# Antibody Fv variants against NifW

Target, the nitrogenase-stabilizing/protective protein NifW from Exiguobacterium: MDKSYFEGHEALIADVYRSFTRQFHALPTHRRTKRQLRNLAFSVIRQARPTYEERTVLYAYFAEFFRAVEEGQDEEIAFYKQIAQ

Starting Fv, numbered sequentially along its heavy (H:) and light (L:) chains: VH: QVQLVESGGGVVRPGRSLRLSCAASGFTSRLATVNWVRQAPGKGLEWVAYIDILFGSIYYRDSVKGRFTISRDDSKNTLYLQMNSLRTEDTAVYYCARRRNLWALASSGEKKPEVWGLGTTVTVSS VL: DIVMTQSPLSLSVTPGEPASISCRSSQSLLNDEGEIFLDWYLQKPGHSPQLLIYLASNRASGVPDRFSGSGSGTEYTLKISRVEAEDVGVYYCMQNYGIPYTFGQGTKLEIK

A model of the two together, with the target as the first chain:
Amino acid sequence: MDKSYFEGHEALIADVYRSFTRQFHALPTHRRTKRQLRNLAFSVIRQARPTYEERTVLYAYFAEFFRAVEEGQDEEIAFYKQIAQ
Amino acid sequence: QVQLVESGGGVVRPGRSLRLSCAASGFTSRLATVNWVRQAPGKGLEWVAYIDILFGSIYYRDSVKGRFTISRDDSKNTLYLQMNSLRTEDTAVYYCARRRNLWALASSGEKKPEVWGLGTTVTVSS
Amino acid sequence: DIVMTQSPLSLSVTPGEPASISCRSSQSLLNDEGEIFLDWYLQKPGHSPQLLIYLASNRASGVPDRFSGSGSGTEYTLKISRVEAEDVGVYYCMQNYGIPYTFGQGTKLEIK
């Protein structure tokens, strides 16, 4: 993924990521699973009522974030967290 | 190989404070929780608290809430447990343990071992 | 809090013989996806705890295949098919289903 793809969308990504994190922390620990994280990301994106372009960017962001997490790519994880600040 | 070293234990009177450190040597993944577990002399294991490294969630057992605080210094690869208003029942060996997040499963074929430190002894007595 | 109850609290085993340790939880440790939030630890004399089994039945890295875990719901078992001298220590089950995480009381394993 070209890392410049998210330029201009940082505020949107940060807002949705913050909502994702808040809702993740409210889950009981036994419900914090890979499937539940993905379902939560879809739900949080839907709650933000994004435009078509915004939804496309948000889907790409979470897909790359979860891929980096699954692969244990700490530098990429740090990059995607920085975008969401 | 990752190793954890606890430090900061000692002998103090009730009501005093100590700060424990959990320093990691070697590169550590953000896909972990760090747990504090204690063991009173001649007793079993008791979970105290943990922090989720990736998302920063912190949880404490009820008996230490408001007295114990986890903090982190990522530049030193170190976590701290600030223990205030210590009581005699806090007397224990304190371990830190770096545990993999169960929800952050690695891609197939990769496992990261759980790592425990050697412990640091806290004695609270009058 | 989820209460974890181990039995027996102590056992003495002839080398080469099997051993079995039970752990009972005060509520189910199974989530909707079939994952079981039960781990087993061994604390050898003078050492920190080490993980043996995670998610009820998975051996941790470097743990010999003579160790196995089983169970579901509220009943769990750790089995050692042939006990060796280095297996001496205290065994703990631990739930990570809910906060606070809780351990069983421990089972001391000794060699006859």
């Amino acid at each position: 993924m070209d890392k410049s793809y998210f330029e201009g969308h940082e505020a949107l990504i940060a807002d949705v990521y913050r909502s994702f994190t808040r809702q993740f922390h409210a889950l009981p620990t036994h419900r914090r699973t890979k499937r539940q994280l993905r379902n939560l990301a879809f739900s949080v994106i839907r709650q933000a009522r994004p435009t078509y372009e915004e939804r496309t960017v948000l889907y790409a962001y979470f897909a790359e974030f979860f891929r980096a997490v699954e692969e244990g790519q700490d530098e990429e994880i740090a990059f995607y967290k920085q975008i969401a600040q | 190989q990752v190793q954890l070293v606890e430090s900061g234990g000692g002998v103090v009177r009730p009501g005093r404070s100590l700060r424990l450190s959990c320093a990691a040597s070697g590169f550590t993944s953000r896909l972990a929780t760090v747990n504090w577990v204690r063991q009173a002399p001649g007793k079993g294991l008791e979970w105290v608290a943990y922090i989720d490294i990736l998302f920063g969630s912190i949880y404490y057992r009820d008996s230490v809430k408001g007295r114990f605080t986890i903090s982190r210094d990522d530049s030193k690869n170190t976590l701290y447990l600030q223990m205030n208003s210590l009581r005699t029942e806090d007397t224990a060996v304190y371990y830190c343990a770096r545990r993999r997040n169960l929800w952050a499963l690695a891609s197939s074929g990769e496992k990261k071992p759980e790592v425990w430190g050697l412990g640091t002894t806290v004695t609270v007595s009058s | 809090d989820i209460v974890m109850t181990q039995s027996p609290l102590s056992l003495s085993v002839t080398p080469g013989e099997p051993a079995s340790i039970s752990c009972r939880s005060s509520q189910s440790l199974l989530n909707d996806e079939g994952e079981i939030f039960l781990d087993w630890y061994l604390q050898k004399p003078g050492h920190s705890p080490q993980l043996l089994i995670y998610l009820a039945s998975n051996r941790a890295s470097g743990v010999p295949d003579r160790f196995s875990g089983s169970g579901s719901g509220t009943e769990y078992t750790l089995k050692i098919s042939r006990v060796e001298a280095e297996d001496v220590g205290v065994y703990y089950c631990m739930q990570n289903y809910g906060i606070p995480y809780t351990f069983g009381q421990g089972t001391k394993l000794e060699i006859k």

All structures and binding outcomes described here were computed, not measured.

1. Introduced into the binder, L:Phe37→Asn left predicted affinity about the same. The CDR-L1 phenylalanine had rested against target His30 (target residues carry no prefix), whereas asparagine found no lasting partner. Neighbouring bonds to His30 and Arg35 also rearranged or lapsed, at little apparent cost. The starting Fv remained the parent sequence.

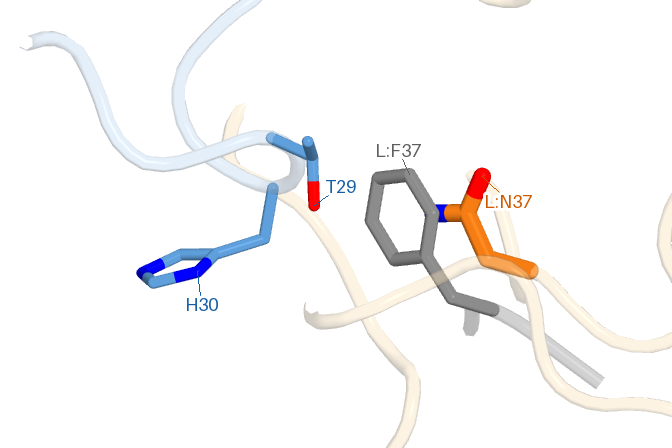
L:Phe37→Asn near Thr29 and His30, with the old side chain gray, the new one orange and target residues blue. Dashes in these pictures mark polar contacts in a single prediction; a bond that most other predictions lack is treated as absent in the text.

2. Once L:Ile99→Leu was made, the modelled interaction was preserved much as in the parent sequence. Both isomers lay against Thr29 from CDR-L3, so the position of the branch seemed unimportant. The mutation was not kept.

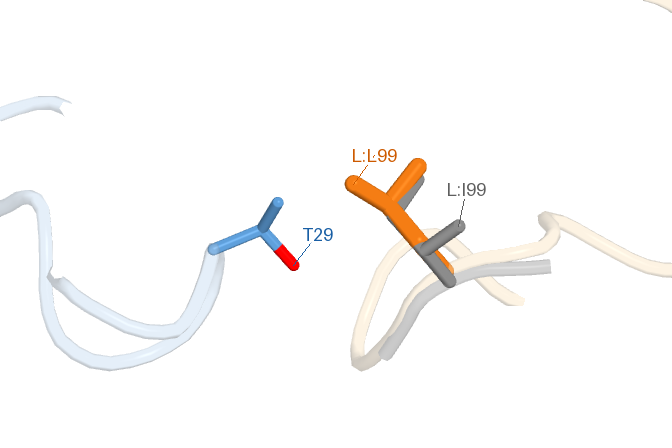
L:Ile99→Leu beside Thr29.

3. Scoring L:Glu33→Leu suggested poorer predicted binding. The CDR-L1 glutamate had hydrogen-bonded to Thr33 and formed a salt bridge with Arg35. Leucine still touched Arg35 but could supply neither polar interaction, which probably explained the decline.

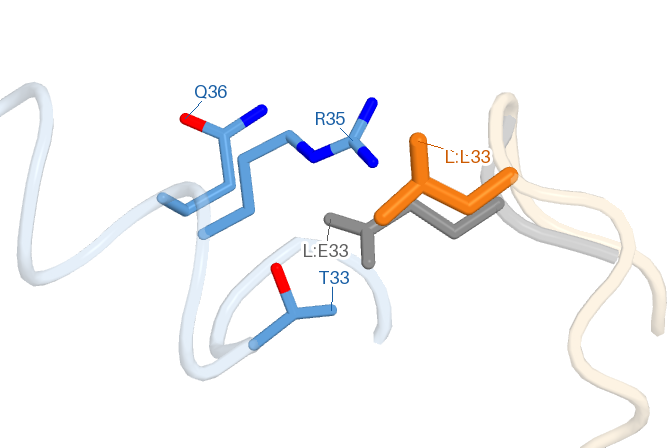
L:Glu33→Leu with Thr33, Arg35 and Gln36.

4. Following H:Phe27→Glu, predicted binding was essentially unaltered. The CDR-H1 ring had leaned on Asp74, while glutamate made no stable contact, and the hydrogen bond from H:Ser29 to Asp74 also disappeared. These contacts appeared dispensable, and the parent sequence stayed as it was.

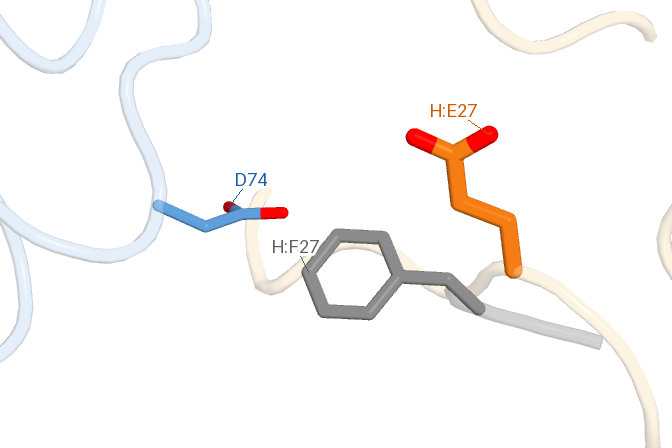
H:Phe27→Glu beside Asp74.

5. Introducing L:Tyr97→Arg severely compromised predicted affinity. The CDR-L3 tyrosine had packed against His30 and hydrogen-bonded to it, while its backbone bonded to both Thr29 and His30. The mutant could not be placed reliably on the target, so its contacts were unknown. A flexible cation may have been a poor substitute for a ring near the basic Arg31 and Arg32.

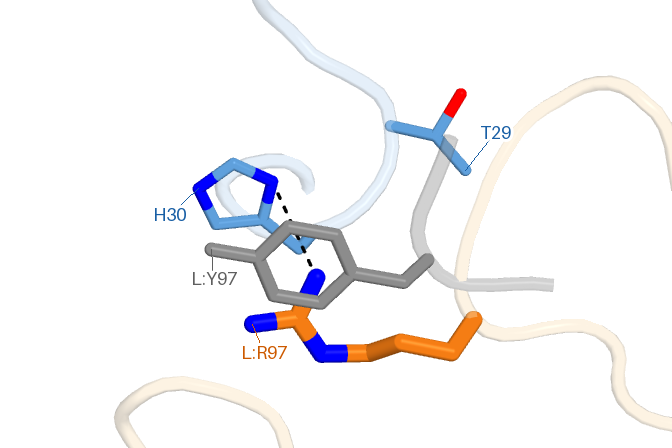
L:Tyr97→Arg with Thr29 and His30.

6. With H:Trp103→Asp in place, the computed interaction was roughly preserved. The CDR-H3 tryptophan had lain among Phe24, Arg32, Thr33, Leu37 and Val69, and aspartate held on to none of them. The contacts did not explain why this loss was tolerated. The parent sequence retained tryptophan.

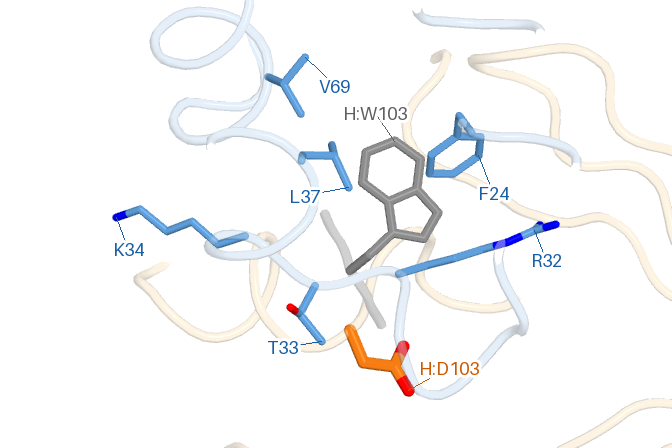
H:Trp103→Asp among Phe24, Arg32, Thr33, Leu37 and Val69.

7. Modelling H:Arg30→Ser suggested better binding to the target. Arginine had placed a positive charge from CDR-H1 close to Lys81. Serine kept the backbone hydrogen bond to Asp74 and probably helped by removing that repulsion. H:Asp52 also came to rest against Phe24. This mutant became the parent sequence.

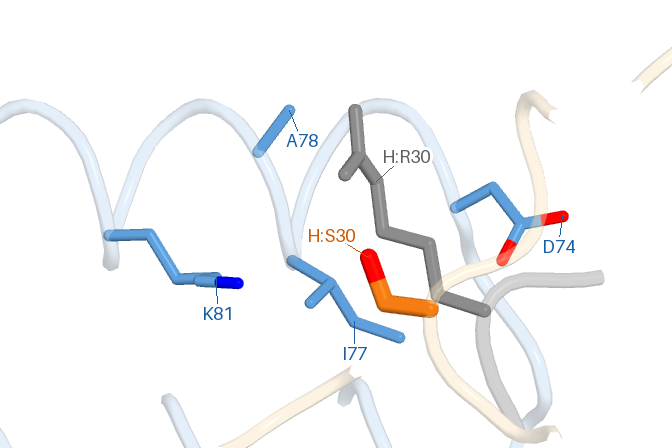
H:Arg30→Ser with Asp74, Ile77 and Lys81.

8. Following H:Trp103→Tyr and H:Leu105→Tyr, predicted binding was enhanced. In the parent sequence, tryptophan had contacted Arg32, Leu37 and Val69; the smaller H:Tyr103 reached Phe24 and Thr33 as well, perhaps better suiting this partly polar, partly hydrophobic patch. H:Tyr105 grazed Val69, Glu70 and Gly72, where leucine had made no persistent contact. Neither mutation could be credited alone, and both were carried forward.

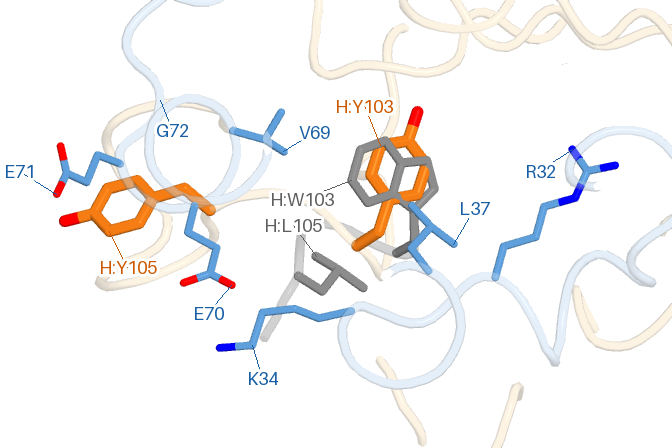
H:Trp103→Tyr and H:Leu105→Tyr with Arg32, Leu37, Val69 and Glu70.

9. Introduced together, H:Ser57→Glu and H:Ala104→Trp gave a much lower predicted affinity. The CDR-H2 serine had hydrogen-bonded to His25 and Arg32, but glutamate bonded only to His25. Tryptophan pressed against Leu37, Val69 and Glu70, where alanine had just brushed Val69, and H:Phe55 lost its backbone bond to His25. Added bulk at either site may have disturbed the fit.

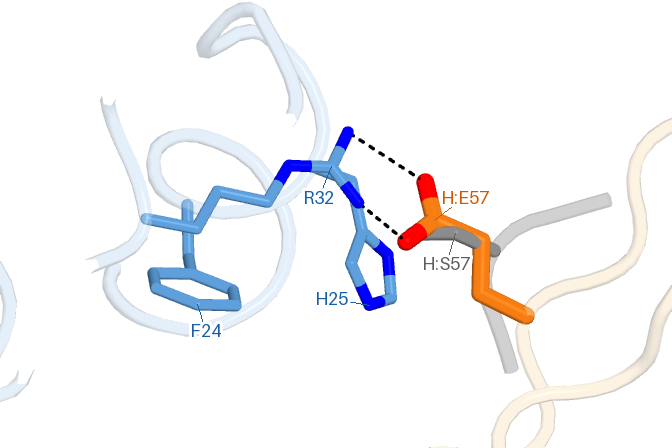
H:Ser57→Glu with Phe24, His25 and Arg32.

10. Once H:Leu54→Asp was made, the modelled interaction was badly undermined. The CDR-H2 leucine had packed against Phe65 and Lys81, with a backbone hydrogen bond to the latter. Aspartate traded these for a salt bridge to Lys81. Charge pairing apparently could not repay the loss of hydrophobic cover on Phe65.

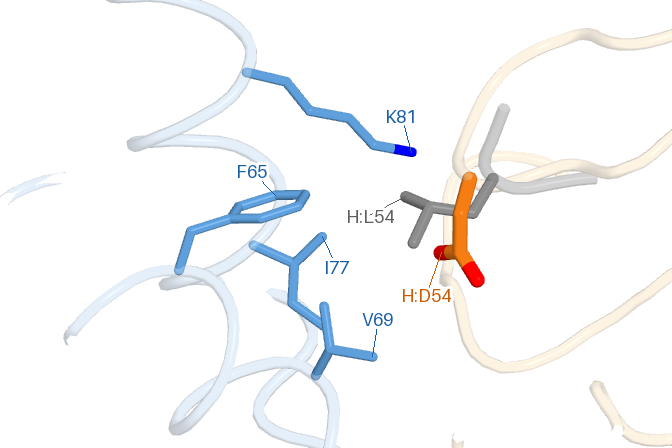
H:Leu54→Asp with Phe65, Val69, Ile77 and Lys81.

11. Scoring H:Leu54→Asn with H:Ala104→Trp pointed to far poorer predicted binding. Asparagine gave up Phe65 and Lys81 for a backbone hydrogen bond to Tyr17. Tryptophan spread across Lys34, Leu37, Phe66, Val69 and Glu70, while H:Leu31 lost Val69 and Gly72. Either mutation could have been responsible, since a polar replacement for H:Leu54 and this tryptophan had each appeared in an earlier poor mutant.

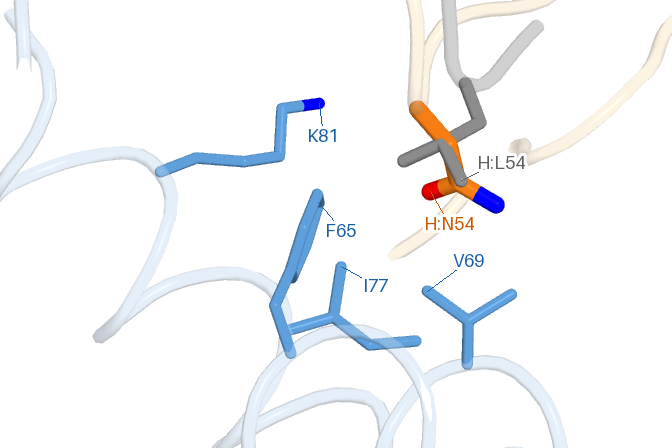
H:Leu54→Asn with Phe65, Val69, Ile77 and Lys81.

12. Following H:Leu102→Tyr, computed binding was little changed. The CDR-H3 leucine had sat against Arg32 and Thr33, whereas tyrosine only skimmed Arg32. That arginine switched its hydrogen bond from H:Ser57 to H:Tyr50, and new light-chain backbone bonds to Thr29 and His30 may have offset the lost packing. Leucine was retained.

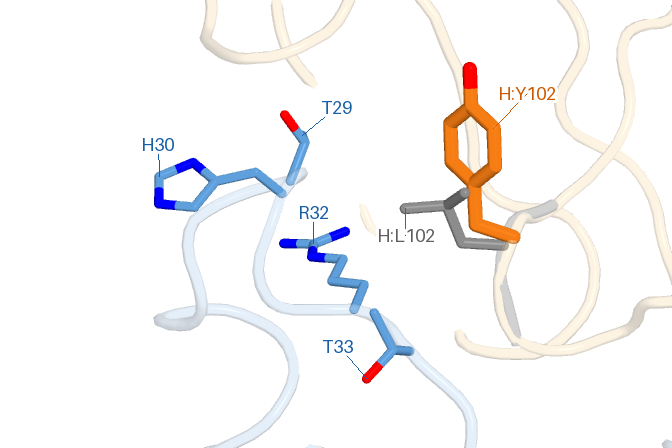
H:Leu102→Tyr with Thr29, His30, Arg32 and Thr33.

13. Introduced into CDR-L3, L:Gly98→Ser roughly conserved predicted affinity. Both residues made only glancing contact with Thr29, so the added hydroxyl seemed to have room but no useful partner. It was not carried forward.

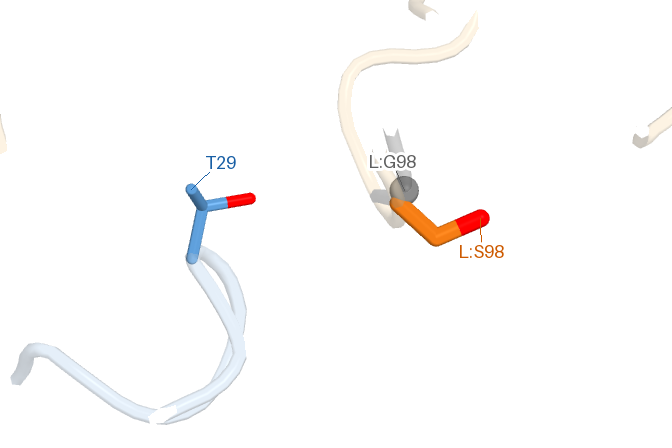
L:Gly98→Ser beside Thr29.

14. Once H:Phe55→Gln and L:Tyr101→His were made, the predicted interaction was greatly weakened. The CDR-H2 phenylalanine had nestled among Phe20, Phe24, Leu37 and Phe65; glutamine lay against Lys81 instead, and the Fv shifted on the target. Tyrosine and histidine alike scarcely reached Thr29. Loss of the ring from the hydrophobic cluster was the likelier cause, although it was not tested alone.

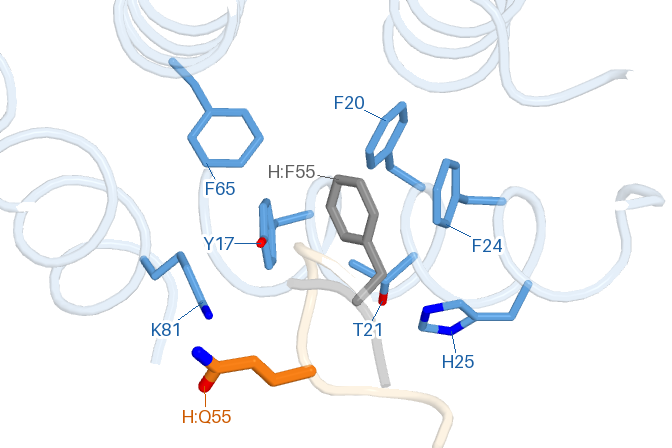
H:Phe55→Gln with Phe20, Phe24, His25, Phe65 and Lys81.

15. Modelling H:Leu31→Thr suggested better binding. Leucine had reached from CDR-H1 to Val69, Gly72 and Ile77, while threonine touched only Val69. However, H:Leu54 gained packing against Val69, and H:Lys112 formed a salt bridge with Asp74. The shorter side chain may have let the surrounding loops settle more favourably. This mutant became the parent sequence.

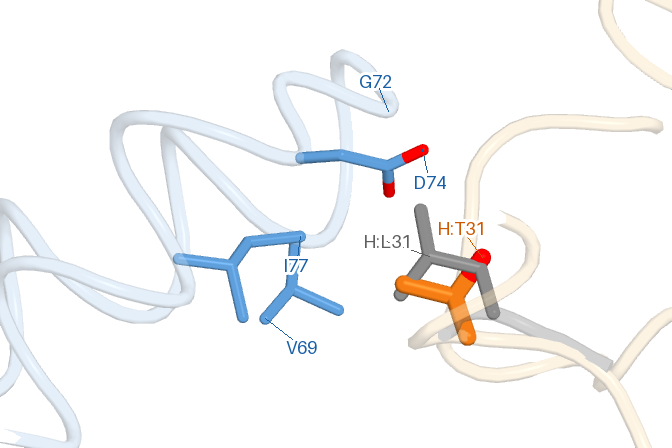
H:Leu31→Thr with Val69, Gly72, Asp74 and Ile77.

16. Following H:Thr31→Lys, predicted binding was sharply reduced. Lysine still touched Val69, but CDR-H2 contacts changed: H:Leu54 lost its packing against Lys81, H:Phe55 its backbone bond to His25, and H:Ser57 its bond to Arg32. Taken with the leucine result, this suggested that the site preferred a short, uncharged side chain.

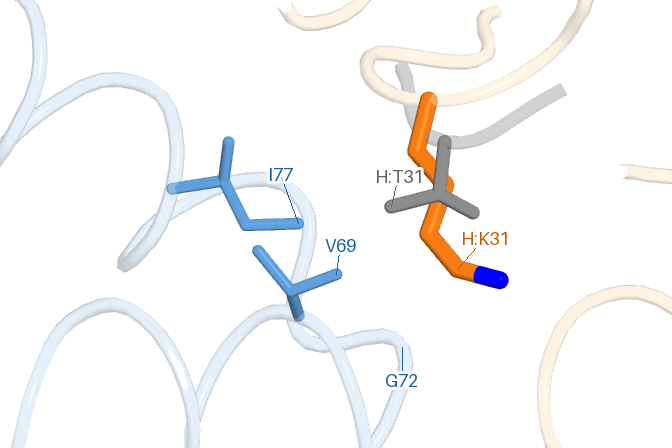
H:Thr31→Lys with Val69, Gly72 and Ile77.

17. Introduced as a pair, H:Tyr105→Leu and L:Asn96→Ser left predicted affinity about level. Leucine lost the main-chain hydrogen bond between H:Tyr105 and Glu70, while serine, like asparagine, only brushed Thr29. Neither was kept. The result hinted that H:Tyr103 had mattered more than H:Tyr105 in mutant 8.

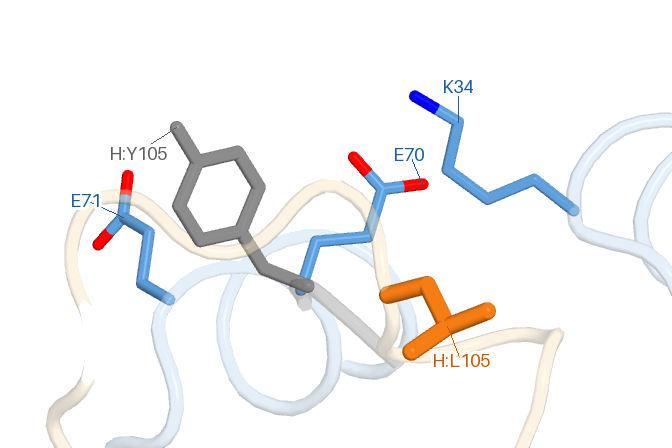
H:Tyr105→Leu with Lys34, Glu70 and Glu71.

18. Once H:Tyr103→Trp and H:Ala104→Val were made, the modelled interaction was undermined. Tryptophan kept Arg32, Thr33 and Leu37 but lost Phe24 and Val69, and valine, like alanine, made only slight contact with Val69. CDR-H2 also lost hydrogen bonds to His25 and Arg32. This fitted a preference for H:Tyr103, though the larger H:Val104 could also have contributed.

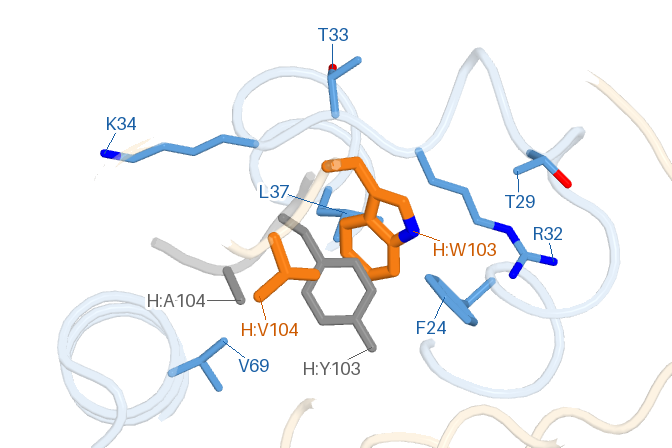
H:Tyr103→Trp and H:Ala104→Val with Phe24, Arg32, Thr33, Leu37 and Val69.

The best design overall was mutant 15, which carried H:Arg30→Ser, H:Leu31→Thr, H:Trp103→Tyr and H:Leu105→Tyr. It was predicted to bind far better than the starting Fv, with a confidently modelled interface.

Final sequence: VH: QVQLVESGGGVVRPGRSLRLSCAASGFTSSTATVNWVRQAPGKGLEWVAYIDILFGSIYYRDSVKGRFTISRDDSKNTLYLQMNSLRTEDTAVYYCARRRNLYAYASSGEKKPEVWGLGTTVTVSS VL: DIVMTQSPLSLSVTPGEPASISCRSSQSLLNDEGEIFLDWYLQKPGHSPQLLIYLASNRASGVPDRFSGSGSGTEYTLKISRVEAEDVGVYYCMQNYGIPYTFGQGTKLEIK

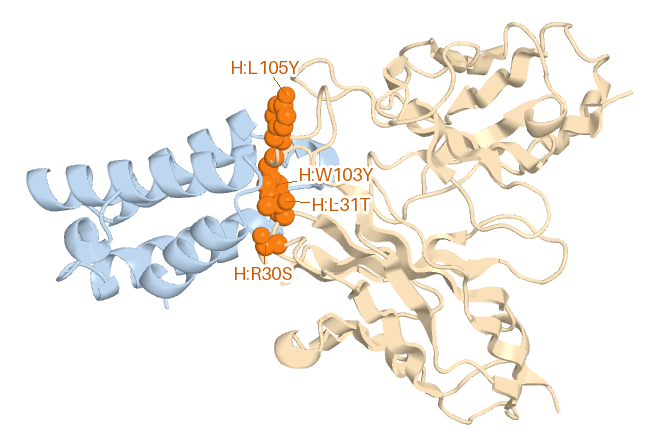
The final complex, with NifW pale blue, the Fv pale orange and side chains that differ from the start as orange spheres.

Against NifW, the predictions favoured a hydrophobic centre, with aliphatic H:Leu54 on Phe65 and Val69 and aromatic H:Phe55 among Phe20, Phe24 and Phe65. H:Tyr103 appeared the best fit between Phe24, Leu37 and Val69, although it was never tested alone and aspartate had done as well as tryptophan there. In the light chain, they favoured aromatic, hydrogen-bonding L:Tyr97 at His30 and acidic L:Glu33 at Thr33 and Arg35. In CDR-H1, they preferred the small, neutral H:Ser30 and H:Thr31.

The predictions disfavoured positive charge in place of H:Ser30, H:Thr31 or L:Tyr97, aspartate in place of H:Leu54, and leucine in place of L:Glu33. Mutants with a polar replacement for H:Phe55 or larger residues at H:Ser57 or H:Ala104 also fared poorly, though these changes were seen only in pairs. H:Phe27, H:Leu102, L:Phe37, L:Gly98 and L:Ile99 tolerated the substitutions tried. Overall, the models favoured keeping the hydrophobic centre covered and its neighbours compact over adding contacts through bulk.